# Side-chain changes in a minibinder designed against translation initiation factor IF-3

The target is bacterial translation initiation factor IF-3, with the sequence: MKPPYRSRGNNDDETRTNEQIKADKVRVVDENGEMVGVISPAQAVEMARNAGLDLVEVSPNANPPVCKILDYGKYKYEQQKRAQEAKKKQTKVELKEIKLRPGIEEHDYQVKLRKIVEFIEKSNKVKVSMRFRGREMAHKEIGLAVMERVLEDTKEIAKADSKPKFDGRQALMMLSPA

The starting design is a helical minibinder of 75 residues: EEEEEEEERLREERLEMLIRFMAKYNISEKEFQEVLKKFLEEKGLEFVFSPDEFIRNYPEYLYEFIEFFKKYYFQ

Backbone model:
Amino acid sequence: MKPPYRSRGNNDDETRTNEQIKADKVRVVDENGEMVGVISPAQAVEMARNAGLDLVEVSPNANPPVCKILDYGKYKYEQQKRAQEAKKKQTKVELKEIKLRPGIEEHDYQVKLRKIVEFIEKSNKVKVSMRFRGREMAHKEIGLAVMERVLEDTKEIAKADSKPKFDGRQALMMLSPA
Amino acid sequence: EEEEEEEERLREERLEMLIRFMAKYNISEKEFQEVLKKFLEEKGLEFVFSPDEFIRNYPEYLYEFIEFFKKYYFQ
């Protein structure tokens, strides 16, 4: 079934400019930052054209909507630049999961340990989980000893957020960079 | 009667101050709402979406919000 030509609409354009602005009245700030007042969009567009700029609806949900006379290209560039700077300052802490068994053998343990170290060195949090099967539930101390070994083997670079905790048949421990 | 007119005048002055601040830094409504959400969550207050609503519901927080926004911007 073909969608109607206009079914998705123009609402994905989040910023209205110039004649796209449909309100009866708008609050306008001019190109110098001075408050013009509440006027019709037609008057505001004329002011923007006389200044060689655009009328941009910067706050569409205000009452009345707020518009500013500015260079729209520069406005969009500033928005993109601010978003990029915010991303650079944001430390991306991801949560990685490593699964262990209570009866894990030494070689497999070392493989898992290397992965835990790698994730921690990349500034990730690591969820260490251990699922207990039937008779393993009767000997939880064996699995808990493995989890405590992980803590000891990573103590130089990581710190546990809490003691290992049981959630049903699963023990969980969270490691964070030190 | 005159007290109601003075209250409305103060509300309009506060709204104008906020709009001038937003215009000075070319702050979009999305950016305003993002920071406002964080501010109100930190205060444990109900969220509002627009400059008008913020001034109407939380006029006492105007100055503090502006300073909070400046810190957020410079992070």

The site combines three kinds of target surface. Strand residues R27, V29, V66 and K68, with loop residue M35, receive the binder's first helix. The target stretch from V58 to N63, mostly loop, meets the binder's second and third helices. A helical region of the target bearing Y75, E78, Q79 and R82 engages binder residues Y25, N26, E31 and Y73.

All structures and binding effects described here are computed predictions, not laboratory measurements. Each variant is made from, and compared with, the best design so far, called the baseline. Changes are always in the binder.

## 1. L15F and I19M

Both changes lie in the first helix. L15 only grazes target R27, whereas I19 rests against target R27, M35 and V66. The variant scores below the baseline and is set aside. It cannot be placed on the target with confidence, so its contacts are unknown. A flexible methionine may fill the hydrophobic patch less well than a branched isoleucine, or the phenylalanine may crowd its edge.

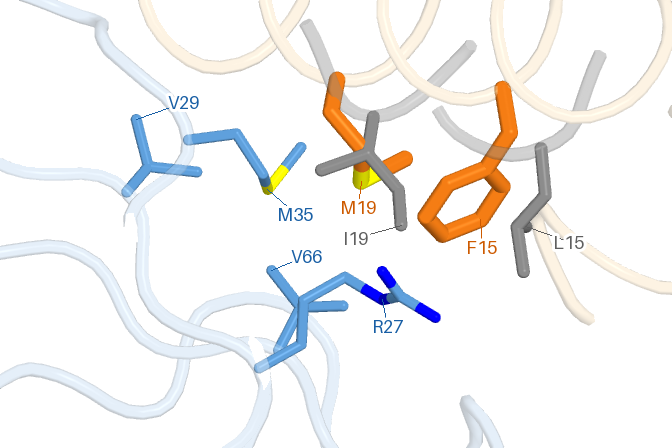
L15F and I19M near target R27, V29, M35 and V66, with old side chains in gray, new ones in orange and target residues in blue. Only one of the repeated predictions is pictured each time, with dashes for its possible hydrogen bonds; some don't hold up in repeat predictions, and the text doesn't count them.

## 2. E16D and N26G

E16, in the first helix, lies against target M35. N26, in the following loop, hydrogen-bonds to target K68 and E78, leans on Y75, and makes backbone hydrogen bonds to Q79 and R82. Together the changes are predicted to weaken binding, and no reliable binding mode emerges. Glycine removes a well-connected side chain and loosens the backbone, which is a plausible cause, although the shorter acid at position 16 may contribute.

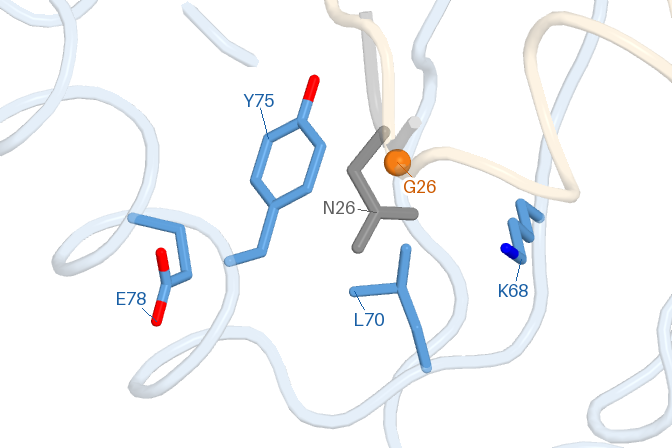
N26G beside target K68, L70, Y75 and E78.

## 3. I19Y and D52N

This variant replaces I19, which contacts target R27, M35 and V66, and third-helix D52, which sits against target A62 and N63 and hydrogen-bonds to the N63 backbone. The modelled interface deteriorates, leaving the binder's position uncertain. Both variants that replace I19 have now lost ground, which suggests that the patch suits a compact aliphatic side chain, but neither tests that change alone.

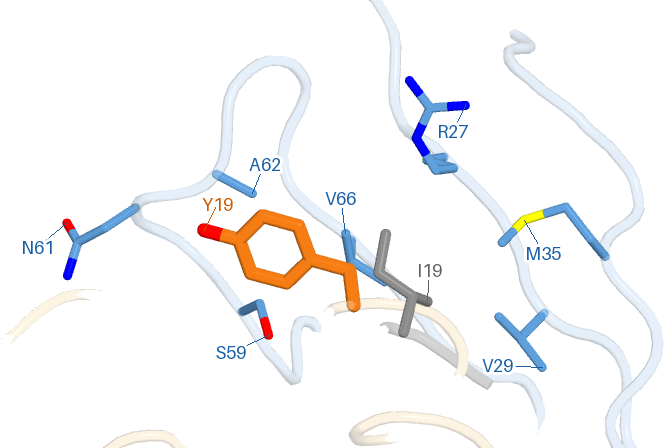
I19Y among target residues including R27, V29, M35 and V66.

## 4. E29M

E29, in the second helix, fits against target S59, P60 and N61. It hydrogen-bonds to S59 and N61, including the backbone of the latter, and its own backbone bonds to that of target V58. Methionine here is predicted to diminish binding sharply, and the complex has no dependable arrangement. The new side chain has a similar reach but cannot reproduce the hydrogen bonding of a carboxylate, so this part of the target probably needs a polar partner.

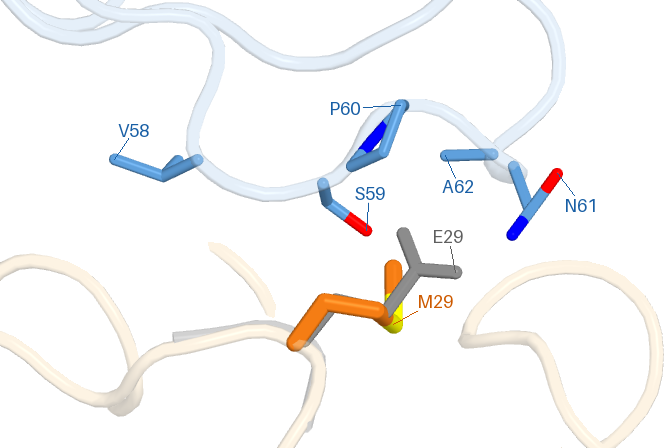
E29M, superimposed on the baseline pose, with target V58, S59, P60, N61 and A62.

## 5. E12Y and Y25E

Within the first helix, E12 forms a salt bridge with target R27, and Y25 makes a backbone hydrogen bond to target R82. The pair scores below the baseline, which remains the starting design. No trustworthy placement is obtained. Tyrosine cannot preserve the charge pairing with R27, while glutamate at position 25 may remove aromatic packing that supports the binder's fold. Either could account for the result.

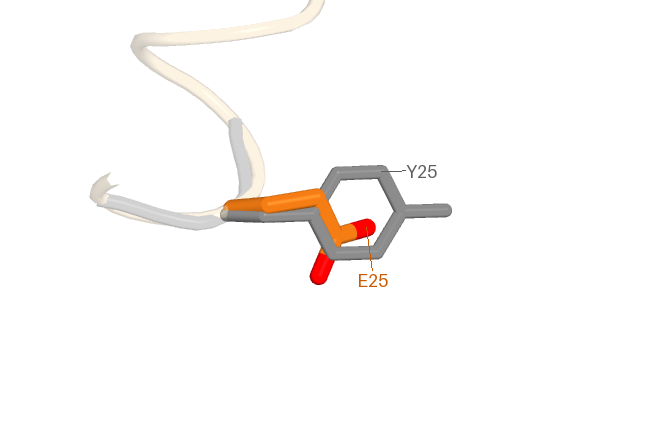
Y25E, overlaid on the baseline pose, with no target residue near enough to be drawn.

## 6. F49K and D52N

F49 occupies the loop before the third helix and has no persistent contact with the target. Nearby D52 touches target A62 and N63 and bonds to the N63 backbone. The modelled interface improves greatly, and this variant becomes the baseline.

K49 now lies against target N61, N52 retains the packing and backbone hydrogen bond with target N63, and binder P51 settles onto target A62. Elsewhere, binder A23 stops packing against target K68, and binder E29 gives up its packing with target S59 and its bond to the N61 backbone. Lysine and a neutral amide may suit this polar loop better than an aromatic ring and an acid. Neither change is isolated, however, and D52N also appeared in the lower-scoring variant 3, so the credit belongs to the pair.

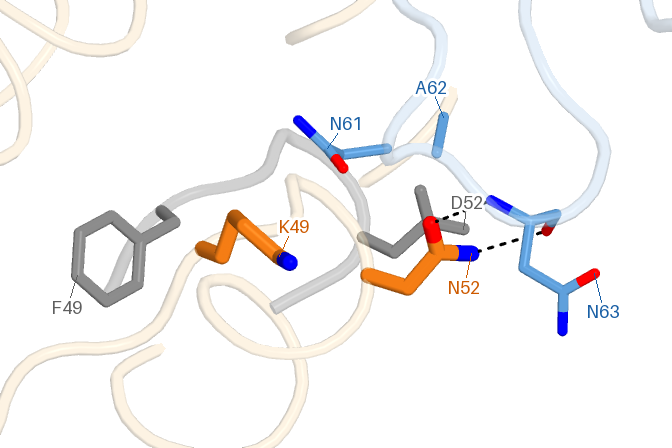
F49K and D52N alongside target N61, A62 and N63.

## 7. N52T

The newly installed N52, which rests on target N63 and hydrogen-bonds to its backbone, becomes threonine. Predicted binding weakens substantially. T52 keeps the hydrogen bond but not the packing, and binder K49 loses its contact with target N61. Binder E29 gains interactions with target S59 and the N61 backbone, evidently without compensating. The shorter, branched threonine seems to fit the loop less well, even with the hydrogen bond intact.

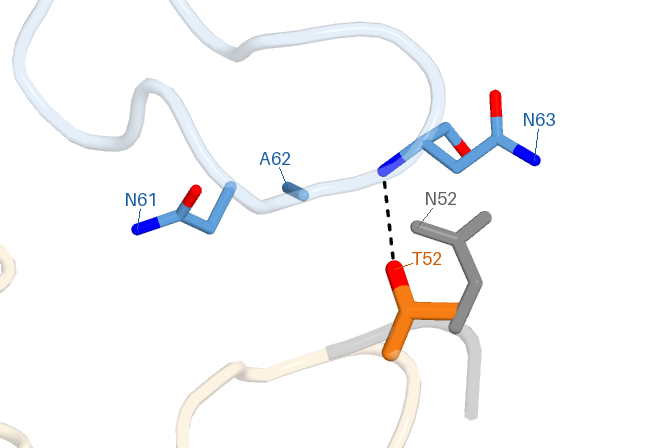
N52T next to target N61, A62 and N63.

## 8. E16D and F74L

In the baseline, E16 contacts target M35, and F74, in the binder's C-terminal tail, lies against target R82. With both made smaller, the design scores far below the baseline. D16 and L74 scarcely reach their respective partners, and the contact between binder K49 and target N61 disappears, although binder E29 gains a hydrogen bond to target S59. An aromatic face is a good partner for arginine, so losing it may matter, but this variant cannot separate the two changes.

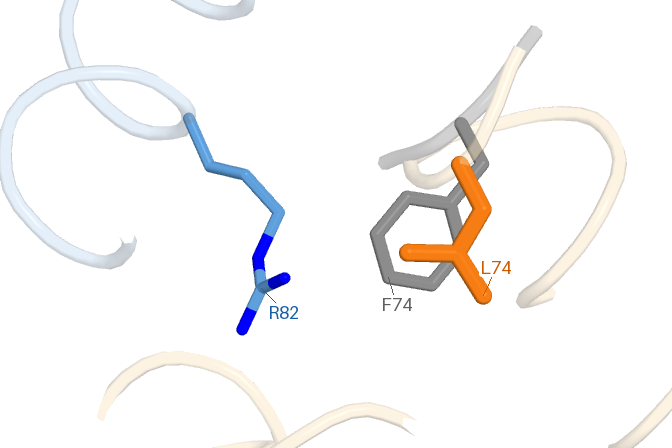
F74L with target R82.

## 9. L36A and Q75N

L36, in the second helix, makes no lasting target contact, while the terminal Q75 forms a backbone hydrogen bond to target K89. These changes are predicted to diminish binding. A36 remains out of contact, and N75 only brushes K89. Binder K49 and P51 also lose their packing against target N61 and A62, while binder E29 gains contacts with target S59 and N61. The cause could be the lost terminal bond, or looser packing within the binder once the leucine is trimmed.

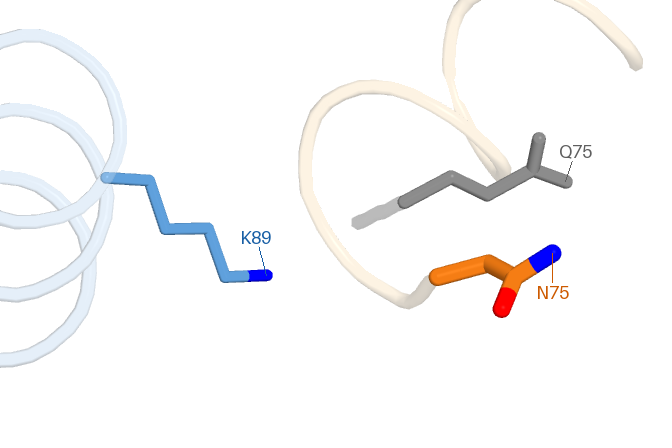
Q75N with target K89.

## 10. M22I

M22, in the first helix, makes only glancing contact with target S59. Isoleucine is predicted to strengthen binding, and it joins K49 and N52 in the new baseline. I22 lightly touches target V58 and S59, with no other contacts gained or lost, so the contacts do not explain the improvement. One possibility is that a compact, less flexible side chain steadies this edge of the interface.

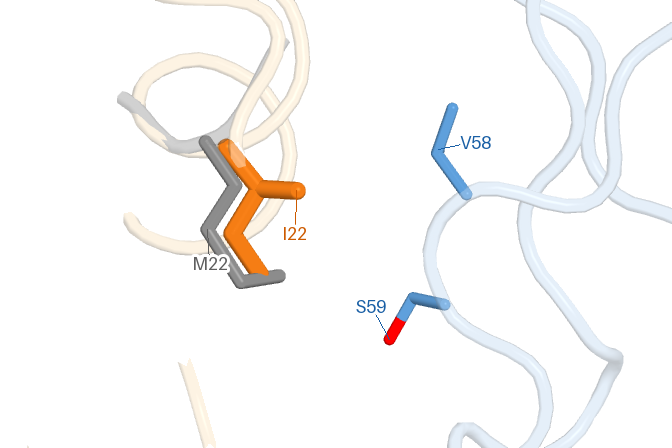
M22I near target V58 and S59.

## 11. K30R

K30 sits in the second helix without a consistent partner on the target. Exchanging it for arginine leaves predicted binding essentially unchanged, and the baseline keeps its lysine. R30 finds no stable contact either, which is consistent with a charge-preserving change at a position that contributes little to the interface.

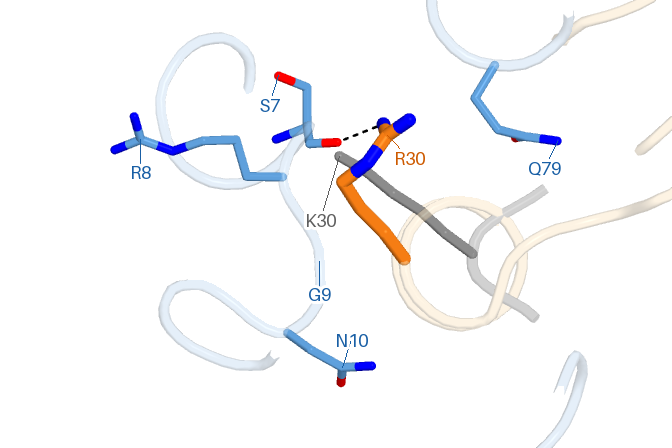
K30R with target S7, R8, G9, N10 and Q79.

## 12. E31I

The neighbouring second-helix residue, E31, forms a salt bridge with target R82. With isoleucine in its place, the modelled interface deteriorates markedly. I31 does not engage the target, and the remaining contacts persist. The lost charge pair is the likely cause, since a hydrocarbon side chain cannot balance the positive charge of the arginine.

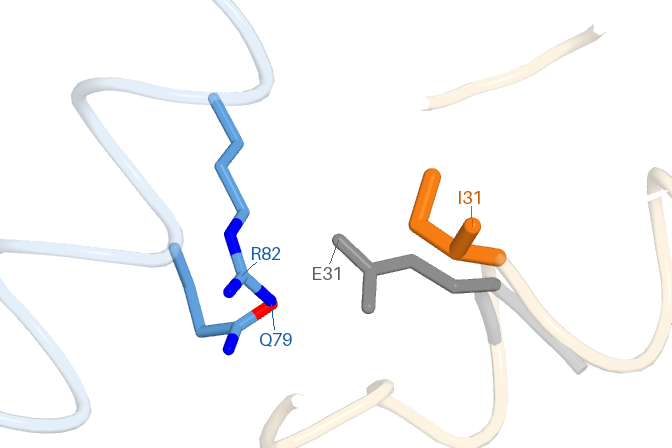
E31I near target Q79 and R82.

## 13. E31S

The same glutamate, paired with target R82 in the baseline, is now changed to a small polar residue. The variant scores below the baseline. S31 has no regular target contact, binder N26 loses its hydrogen bond to target E78, and binder F74 comes away from R82. Since both replacements break the salt bridge, the position appears to need the charge and reach of glutamate. Isoleucine may cost more because it also puts a hydrophobic group in polar surroundings.

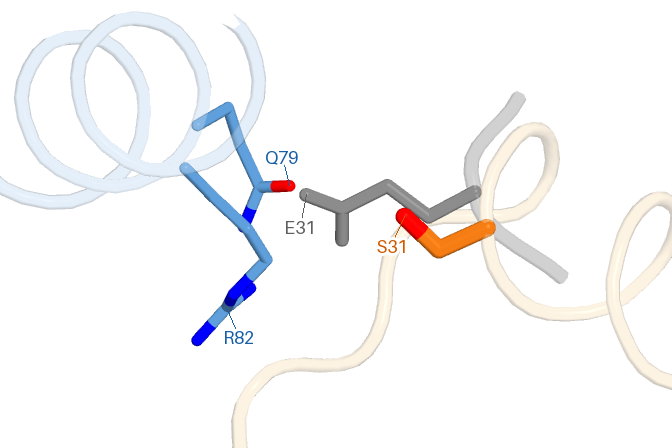
E31S near target Q79 and R82.

## 14. I22Y and Y25Q

Two first-helix residues change: I22, which skims target V58 and S59, and Y25, whose backbone bonds to target R82. The combination is predicted to weaken binding considerably. Y22 packs against and hydrogen-bonds to S59, and Q25 preserves the backbone bond. The binder shifts, however, losing the backbone bond from its N26 to target Q79 and the contact of its K49 with target N61. The bulky Y22 may gain local contacts by displacing the binder, though removal of the ring at position 25 could also be responsible.

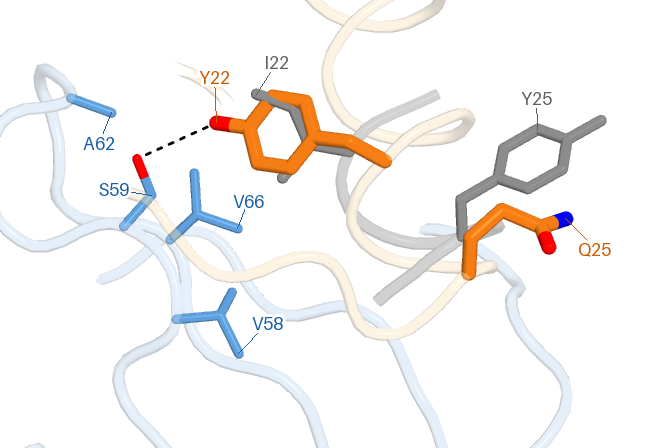
I22Y and Y25Q with target V58, S59, A62 and V66.

## 15. E16D and K71E

E16 rests on target M35, while K71, in the fourth helix, has no sustained target contact. The variant scores about level with the baseline and is not carried forward. The binder changes position, with D16 just reaching M35 and E71 just reaching target K89. E16D is tolerated in this setting, which suggests that N26G and F74L drive the losses in variants 2 and 8, unless attraction between E71 and K89 masks a cost here.

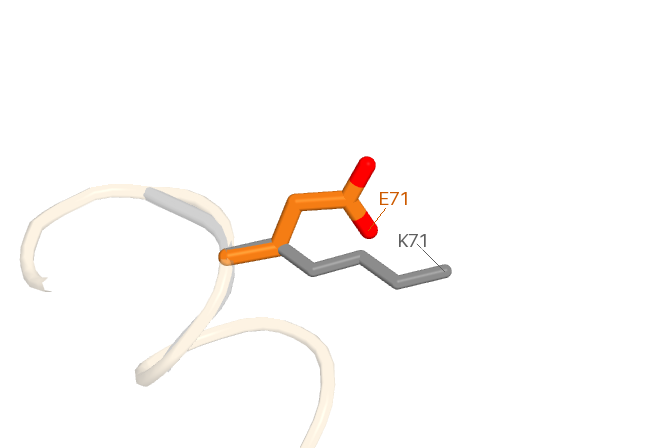
K71E, with the baseline binder superimposed on the new pose and no target residue close enough to be drawn.

## 16. R20I and A23E

In the first helix, R20 lies along target M35, and A23 nestles against target V29 while making a backbone hydrogen bond to target K68. This variant scores far below the baseline and yields no credible docked arrangement. Glutamate probably forces bulk and charge into a hydrophobic space suited to a methyl group, although the loss of the long arginine side chain may also count.

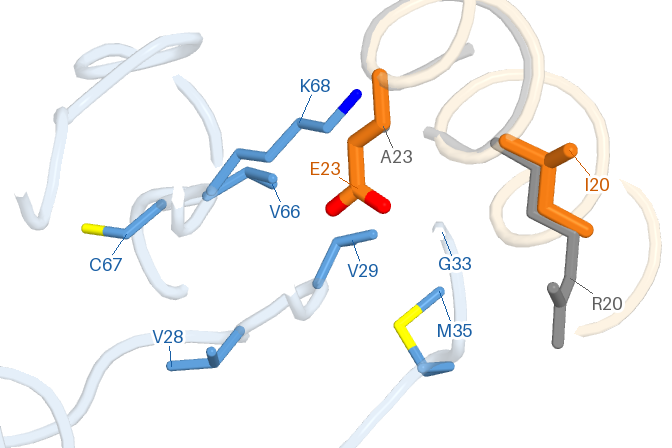
R20I and A23E, overlaid on the baseline pose, with target residues including V29, M35, V66 and K68.

## The final design and what the target favors

The best design is variant 10, which carries M22I, F49K and D52N: EEEEEEEERLREERLEMLIRFIAKYNISEKEFQEVLKKFLEEKGLEFVKSPNEFIRNYPEYLYEFIEFFKKYYFQ

It scores far above the starting design, and its interface is predicted with confidence.

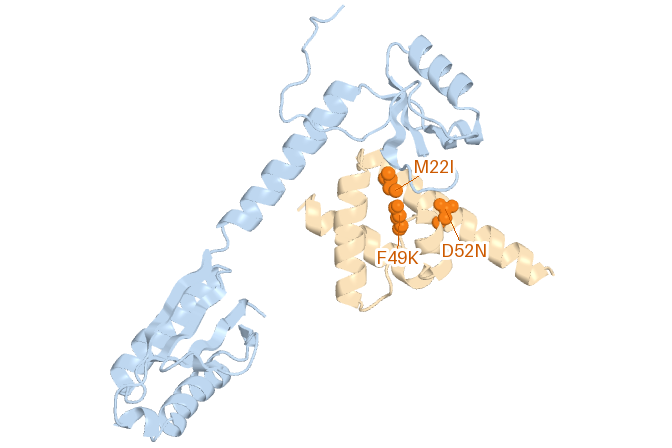
The final complex, with the target in pale blue, the binder in pale orange and the side chains from M22I, F49K and D52N as orange spheres.

Against the target's strands, the predictions favor compact hydrophobic residues at binder positions 19, 22 and 23, with binder E12 pairing with target R27 and binder E16 and R20 covering target M35. Apart from M22I, the evidence here comes from paired changes.

At the target loop from P60 to N63, they favor mainly polar partners: binder E29, and K49 together with N52, supported by S50 and P51. Along the target's helical region, they favor the hydrogen-bonding amide of binder N26, glutamate at position 31 to pair with target R82, and the aromatic binder residues Y73 and F74 against the same arginine.

The predictions argue most directly against a hydrophobic replacement for binder E29, a neutral one for E31, and threonine at position 52. More tentatively, they discourage added bulk or charge at positions 19, 22 and 23, and changes that gain a local contact while pulling binder K49 away from target N61.